# Designing a minibinder against a cytoplasmic protein from Enterobacterales

A tryptophan in a loop marks one edge of the binding site on this target, a cytoplasmic protein from Enterobacterales. The rest of the site spans helices, short strands and further loops. All structures here are predictions, and every change in binding is a computer's assessment of a modelled interface, not a measurement.

Target sequence: MSHPVIPLSAARILHLAAQQLQHPLKRKPVRDDITSAIHNMALLQIDTISVVARSPYLVLFSRLGHYPAQWLEEALAAGKLFEYWAHEACFVPIEDYRLLRHRMLAPEKMGWKYSQAWIDTHHEDIAQLLSHIADNGPVRSADFSAEKRSTSGWWDWKPHKKHLEMLFTSGKLMVVERRNFHRVYDLAEKVLPDWIDAAQTLSVSVVKSPR

Starting binder, 94 residues: MSLYDKLKEKRKEEIEEARKQGRPPGLLSILAEFTEKEVKQLKKEVIERQDEILKKYAGKKETDEVDVADALELILATQFARILINYYLLIYNN

Backbone model:
Amino acid sequence: MSHPVIPLSAARILHLAAQQLQHPLKRKPVRDDITSAIHNMALLQIDTISVVARSPYLVLFSRLGHYPAQWLEEALAAGKLFEYWAHEACFVPIEDYRLLRHRMLAPEKMGWKYSQAWIDTHHEDIAQLLSHIADNGPVRSADFSAEKRSTSGWWDWKPHKKHLEMLFTSGKLMVVERRNFHRVYDLAEKVLPDWIDAAQTLSVSVVKSPR
Amino acid sequence: MSLYDKLKEKRKEEIEEARKQGRPPGLLSILAEFTEKEVKQLKKEVIERQDEILKKYAGKKETDEVDVADALELILATQFARILINYYLLIYNN
């Protein structure tokens, strides 16, 4: 019986290449290597106490070698990746968006990351914020800072930061960019690819185990 | 049919469905219909599959022949191990 074979040395090299563990790359990296690496890892954590706590750019450097740091921001802005909650924030390939949609549709189950009471209390301000974004494009929390108002020292931007975070957790806003670690938000319907039906979610088994 | 075989079928189905829809195939999403108990069992089956292949070539020299089908299966099983770890962390350990 004839079937293809390779030497063990070649099989080992092939395995390392498939896992993206050959370092550095044998070729110059290209933009698509960012999304390929994150797809290979399945997710990339942004801020964690664990092994990858310091910088997603450093994790990608370890796999790709030198690359323009802006490629990660470009992949996020192009909708190839999205940011959402695992234990902490992470980048996830956009093709797995439907997996996390169940959390966005039931954000009250997200603990400290969401408050229905805050939404109910501030519903008019939140509706105005959504209209502002629709009319004027992506925003940061800093766009509403006290520095854009008088020098009275008045604290009035903090509610907008919390509004943005609530809308992010409920999936109405998505992060399109990070500027100096600060999130820039836009409406999810503007960011999501056409092939994503935002009303659709996967059937995820989250049934509580009996104790 | 083992849960490992079922996972391979789910991966194949997602690749084909994604192709039909002109979208990239999901990676973690292929696990969505497995229960937490089944995910734990899958972790065990993936390790057993990796060990089975690795034992077959234990003690071999660098020039000895490896079946390409075994090399590709080990690659796949190792990728499954990674996605199972990340899926569990994402869905059950939040």
């Amino acid at each position: 019986m004839s079937h293809p074979v390779i030497p063990l040395s070649a099989a080992r090299i092939l395995h390392l290449a498939a896992q993206q563990l050959q370092h550095p790359l044998k070729r110059k990296p290209v933009r698509d290597d960012i999304t390929s690496a994150i797809h290979n890892m399945a997710l990339l954590q942004i801020d964690t106490i664990s092994v990858v706590a310091r910088s997603p750019y450093l994790v990608l450097f370890s796999r790709l070698g030198h690359y323009p740091a802006q490629w990660l921001e470009e992949a996020l802005a192009a909708g190839k990746l999205f940011e959402y909650w695992a234990h902490e924030a992470c980048f996830v390939p956009i093709e797995d968006y439907r997996l996390l949609r169940h959390r966005m549709l039931a954000p009250e189950k997200m603990g400290w990351k969401y408050s229905q009471a805050w939404i109910d209390t501030h519903h008019e301000d939140i509706a105005q914020l959504l209209s502002h974004i629709a009319d004027n494009g992506p925003v940061r929390s800093a766009d509403f800072s006290a520095e854009k108002r008088s020098t009275s020292g008045w604290w009035d931007w903090k509610p907008h930061k919390k509004h943005l975070e609530m809308l992010f957790t409920s999936g109405k806003l998505m992060v399109v960019e990070r500027r100096n670690f600060h999130r820039v938000y836009d409406l999810a319907e503007k960011v999501l690819p056409d092939w994503i039906d935002a009303a659709q979610t996967l059937s995820v088994s989250v049934v509580k185990s009996p104790r | 049919m083992s849960l490992y075989d079922k996972l391979k079928e789910k991966r194949k189905e997602e690749i084909e469905e994604a192709r039909k829809q002109g979208r990239p195939p999901g990676l973690l999403s292929i696990l969505a219909e497995f229960t937490e108990k089944e995910v734990k069992q899958l972790k065990k089956e993936v390790i057993e599959r990796q060990d089975e292949i690795l034992k077959k070539y234990a003690g071999k020299k660098e020039t000895d022949e490896v079946d390409v089908a075994d090399a590709l299966e080990l690659i796949l099983a190792t990728q499954f191990a990674r996605i199972l770890i990340n899926y569990y962390l994402l869905i059950y350990n939040n």

Each step alters the template, the best design so far. All substitutions are in the binder.

## Step 1: K61I, L74M and L90Y

Together, K61I, L74M and L90Y underperform in silico. In binder helix 4, Tyr90 trades leucine's contacts with target Ala86, Leu100 and Arg103 for Leu43 and His87, while Met74 only grazes target His15. Loop position 61 stays peripheral. Either helix change could be responsible, and the template is unchanged.

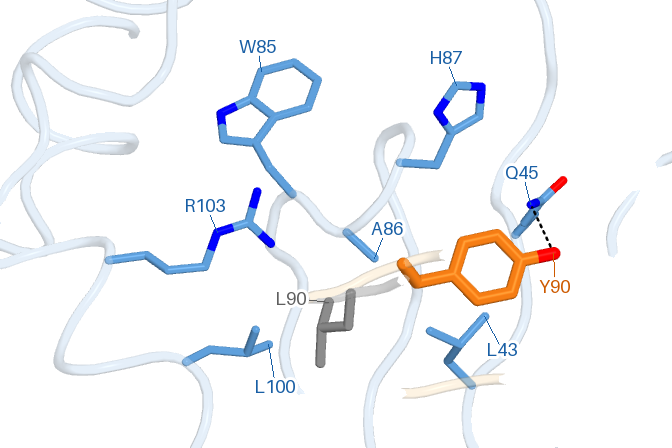
L90Y near target Leu43, Ala86, His87 and Leu100, with the old side chain gray, the new one orange and target residues blue. Each close-up shows one of several predicted models, with close polar atoms joined by dashes; the description keeps to bonds found in a majority of the models.

## Step 2: P24R

P24R leaves the ranking about level. The binder's loop proline rests against target Glu95 and Trp195. Arginine keeps Glu95, gives up Trp195, reaches His39 and hydrogen-bonds to Thr35. The exchange appears even, and proline stays.

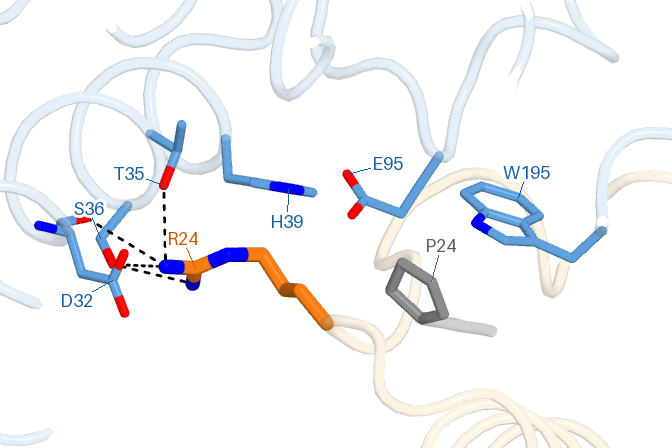
P24R with target Thr35, His39, Glu95 and Trp195.

## Step 3: E62P

E62P is predicted to boost binding and enters the template. This binder loop position loses its salt bridge to target Arg12 but keeps its backbone hydrogen bonds with Leu8 and Ser9. Proline restricts backbone motion, so it may hold the loop in a shape suited to that pairing.

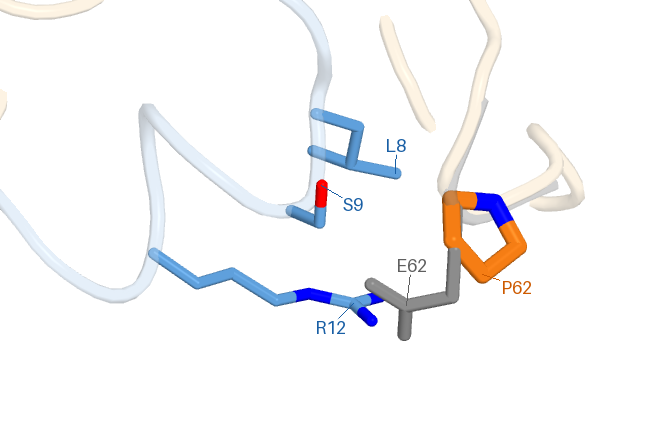
E62P beside target Leu8, Ser9 and Arg12.

## Step 4: P24R

On the new template, P24R again has a neutral predicted effect. Arginine adds target His39 to the existing Glu95 contact, and the backbone of binder Pro25 also bonds to His39. These additions bring no evident advantage, and the substitution is set aside.

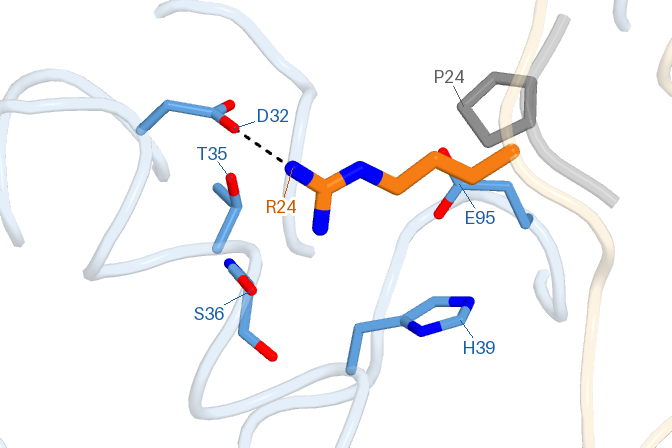
P24R near target His39 and Glu95.

## Step 5: R23Y

R23Y ranks lower and is dropped. Tyrosine preserves this loop's contact with target Trp195 and removes a positive charge near target Arg98, which looks helpful. However, binder Leu27 and Leu28 lose their backbone hydrogen bonds to target Asp96, suggesting that the start of helix 2 is disturbed.

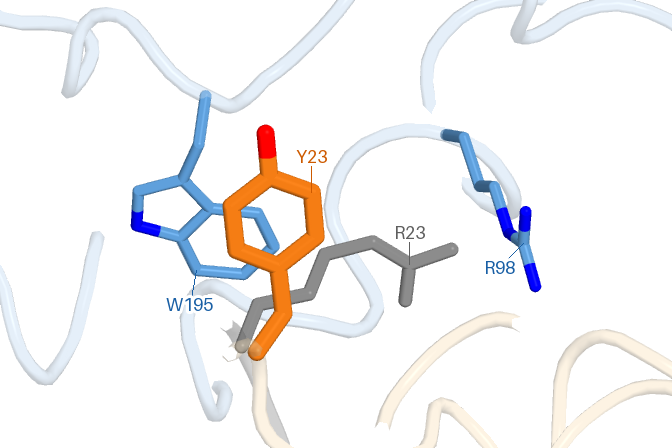
R23Y with target Arg98 and Trp195.

## Step 6: R82F

The predicted effect of R82F is negative. From binder helix 4, arginine hydrogen-bonds to target Gln19 and the backbone of Asn40, and lies against Met41. Phenylalanine cannot donate these bonds and merely brushes Asn40. This patch seems to suit a long polar side chain, and arginine remains.

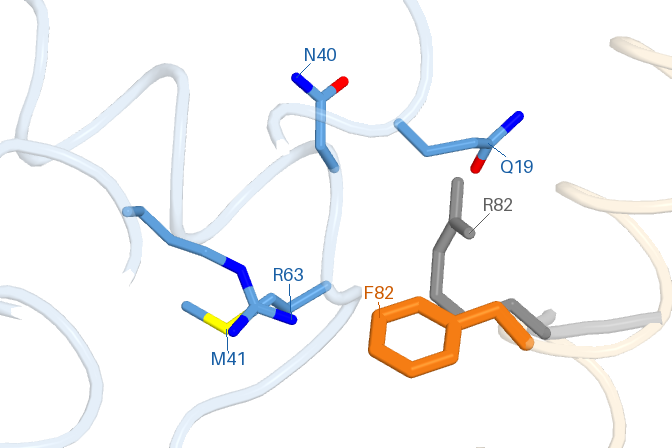
R82F among target Gln19, Asn40 and Met41.

## Step 7: P24D, L27K and E33M

The combination of P24D, L27K and E33M ranks far lower and is discarded. The variant cannot be placed reliably on the target, so its contacts are unknown. In the template, binder Pro24 touches target Glu95, Leu27 meets His39 and Asp96, and Glu33 is marginal. An aspartate near the acidic pair might be repelled, but this remains conjecture.

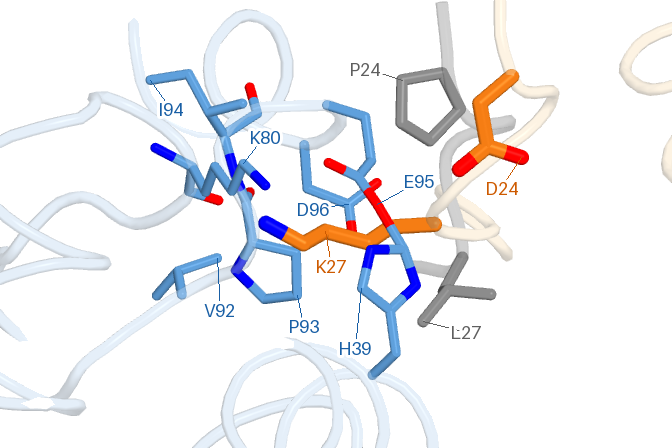
L27K and P24D, laid onto the earlier design's pose, near target His39, Glu95 and Asp96.

## Step 8: P24R, G26A and I91M

P24R, G26A and I91M jointly outperform the template in silico, and all are carried forward. Binder Arg24 now forms a salt bridge with target Asp32 and a hydrogen bond to Ser36, while Ala26 settles against Glu95 where glycine hardly reached. In helix 4, the flexible Met91 keeps target Leu99 and lies along Arg103. Since P24R alone was neutral, the gain probably needs at least one of its companions.

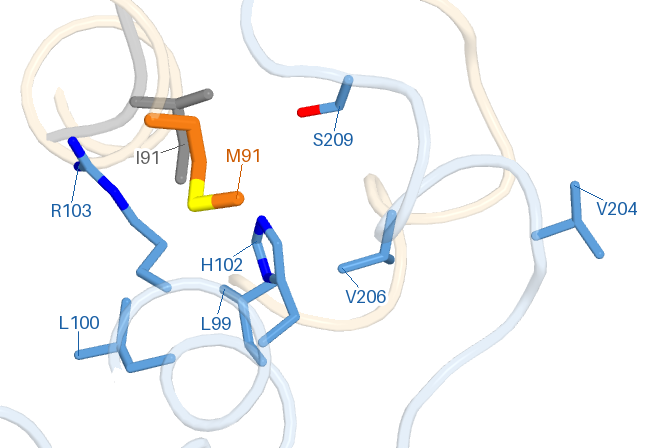
I91M beside target Leu99, Arg103 and Val206.

## Step 9: L27A, M91F and Y92N

L27A, M91F and Y92N are predicted to diminish binding greatly. Binder Ala27 draws closer to target His39 and Asp96, and position 92 remains marginal, but Phe91 loses methionine's contact with target Arg103. Binder Arg82 and Asn86 also lose contact with target Met41. A rigid ring may displace helix 4, although no substitution is isolated. The template stands.

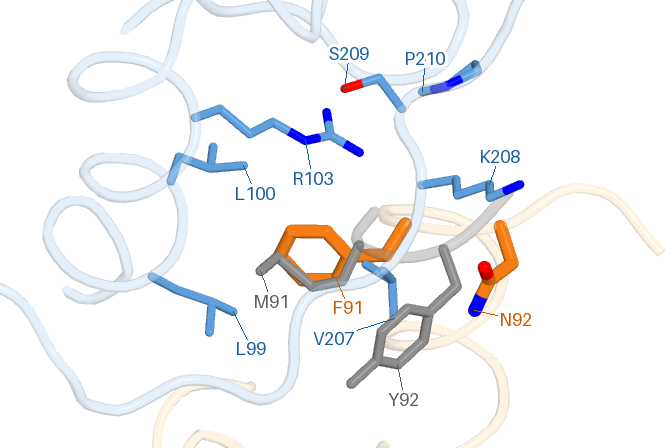
M91F and Y92N near target Leu99, Arg103 and Lys208.

## Step 10: R24P, A26F and D67Y

R24P, A26F and D67Y underperform by a wide margin in silico and are rejected. No dependable binding geometry emerges. Proline cannot make the salt bridge to target Asp32, yet earlier templates tolerated it. Suspicion therefore falls on the new rings, at binder position 26 beside target Glu95 and at strand position 67 near target His3.

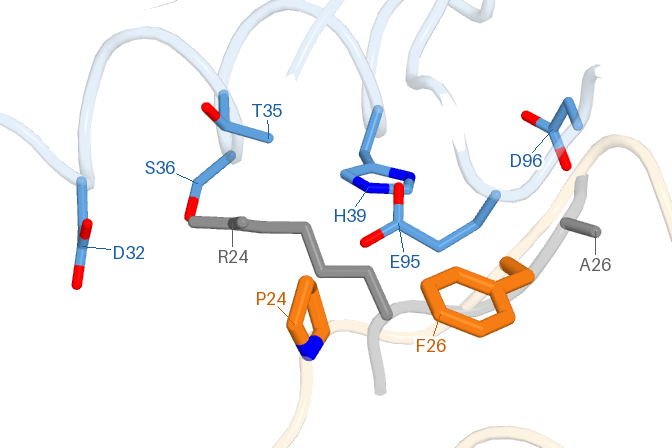
R24P and A26F with target Asp32, Ser36, His39 and Glu95.

## Step 11: E33D, L74Y and L89A

With E33D, L74Y and L89A, predicted binding is essentially unchanged, so the template stays. Binder position 33 has no consistent partner, Tyr74 touches target His15 as leucine did, and Ala89 largely withdraws from target Ala86. These positions appear tolerant, unless opposing effects cancel.

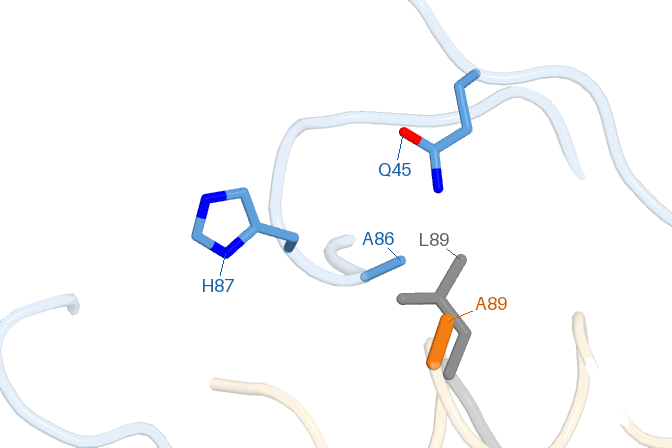
L89A near target Gln45, Ala86 and His87.

## Step 12: L28K

The predicted effect of L28K is strongly negative, and leucine is retained. In binder helix 2, Leu28 nestles against target Ala42 and Asp96. Lysine gains a salt bridge to Asp96 and a hydrogen bond to the His39 backbone, but binder Ser29 loses its backbone bond to Asp96 and Arg82 its bond to target Gln19. The new interactions probably cannot repay the cost of placing a charge in a partly hydrophobic hollow.

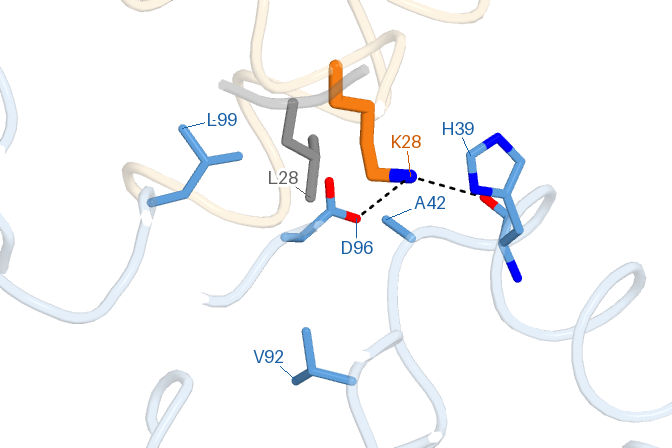
L28K among target His39, Ala42, Val92, Asp96 and Leu99.

## Step 13: V68Y, I75Y and Y87I

The helix 4 substitutions V68Y, I75Y and Y87I rank lower and are not adopted. Tyr68 loses target Val5, and Tyr75 loses Leu14 and His15, while Ile87 still meets Leu99. The compact branched residues at 68 and 75 may fit better than rings, though the effects cannot be separated.

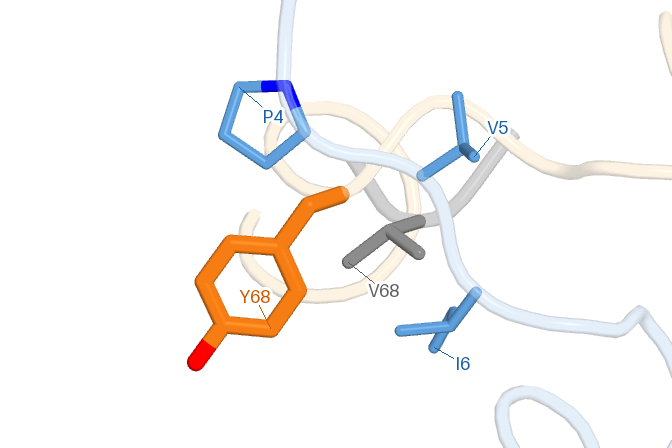
V68Y against target Pro4, Val5 and Ile6.

## Step 14: E33D

Alone, E33D performs on a par with the template in silico. Neither acid makes lasting contact with the target from this binder loop, so shortening the side chain plausibly matters little. Glutamate stays.

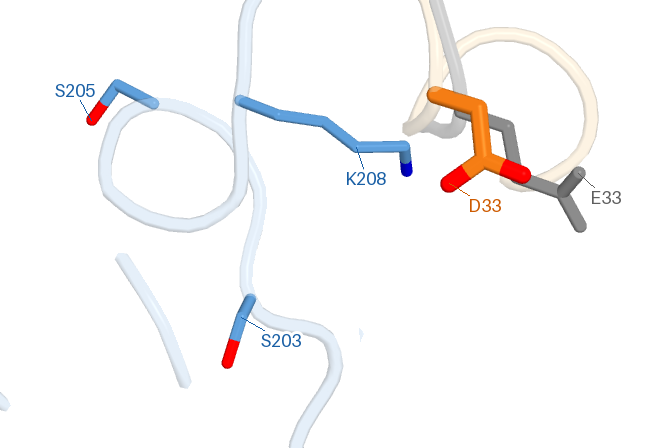
E33D with target Ser203, Ser205 and Lys208.

## Step 15: N86A

N86A ranks higher and joins the template. Binder Ala86 gives up asparagine's hydrogen bond to the target Met41 backbone and its Ala42 contact, but still touches Leu43. One turn along helix 4, Leu90 gains target Leu43 and Val92. A small, helix-favoring residue may let this hydrophobic face seat more snugly.

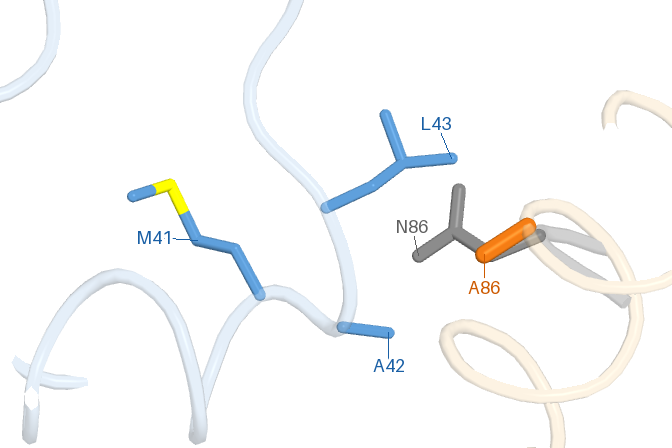
N86A beside target Met41, Ala42 and Leu43.

## Step 16: A71Y

A71Y is predicted to diminish binding, so alanine is kept. In binder helix 4, Ala71 scarcely reaches the target, whereas tyrosine contacts target Ile6, Ala11, Leu14 and His15. However, binder Ile75 loses Leu14, suggesting that the ring crowds out an existing fit.

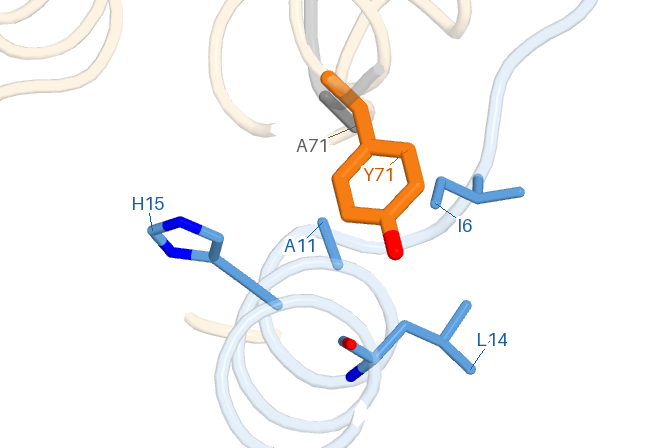
A71Y among target Ile6, Ala11, Leu14 and His15.

## The resulting design

The best design is the template from step 15, carrying P24R, G26A, E62P, N86A and I91M. It far outperforms the starting binder in silico, with a confidently predicted interface.

Final sequence: MSLYDKLKEKRKEEIEEARKQGRRPALLSILAEFTEKEVKQLKKEVIERQDEILKKYAGKKPTDEVDVADALELILATQFARILIAYYLLMYNN

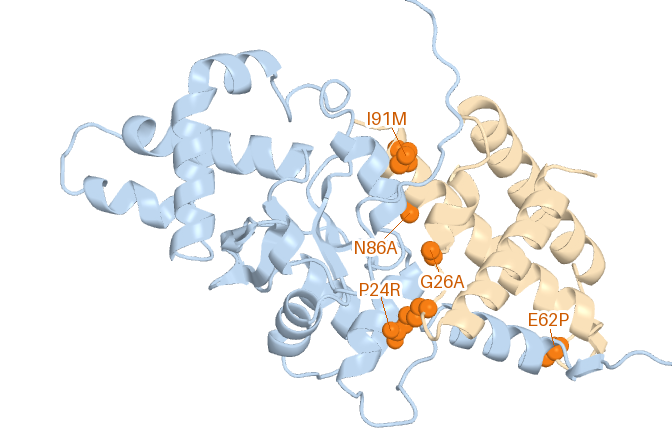
The final complex, with the target pale blue, the binder pale orange and side chains that differ from the start as orange spheres.

## What this target wants from a binder

The predictions favor backbone pairing between binder positions 62 to 68 and target Pro4 through Ser9, with proline at 62. Along helix 4, they favor a small residue at 71 and a hydrogen-bond donor at 82 for target Asn40. The best design pairs these with branched hydrophobic residues at 68 and 75. Further along, Ala86 accommodates target Leu43, while Leu90 and Met91 cover the surface around Leu99, Leu100 and Arg103.

At helix 2, the modelled interface prefers leucine at 28, with Ser29 hydrogen-bonding to target Asp96. In the preceding loop, Arg23 lies against target Trp195, and Arg24 reaches Asp32 when accompanied by Ala26 and Met91.

The predictions argue against lysine at 28 and against aromatic rings at 23, 71 and 82. Rings at 26, 67, 68, 75, 90 and 91 are also suspect, though they appear only in combinations. Overall, a close fit that preserves neighboring contacts is favored over an extra salt bridge or a larger side chain.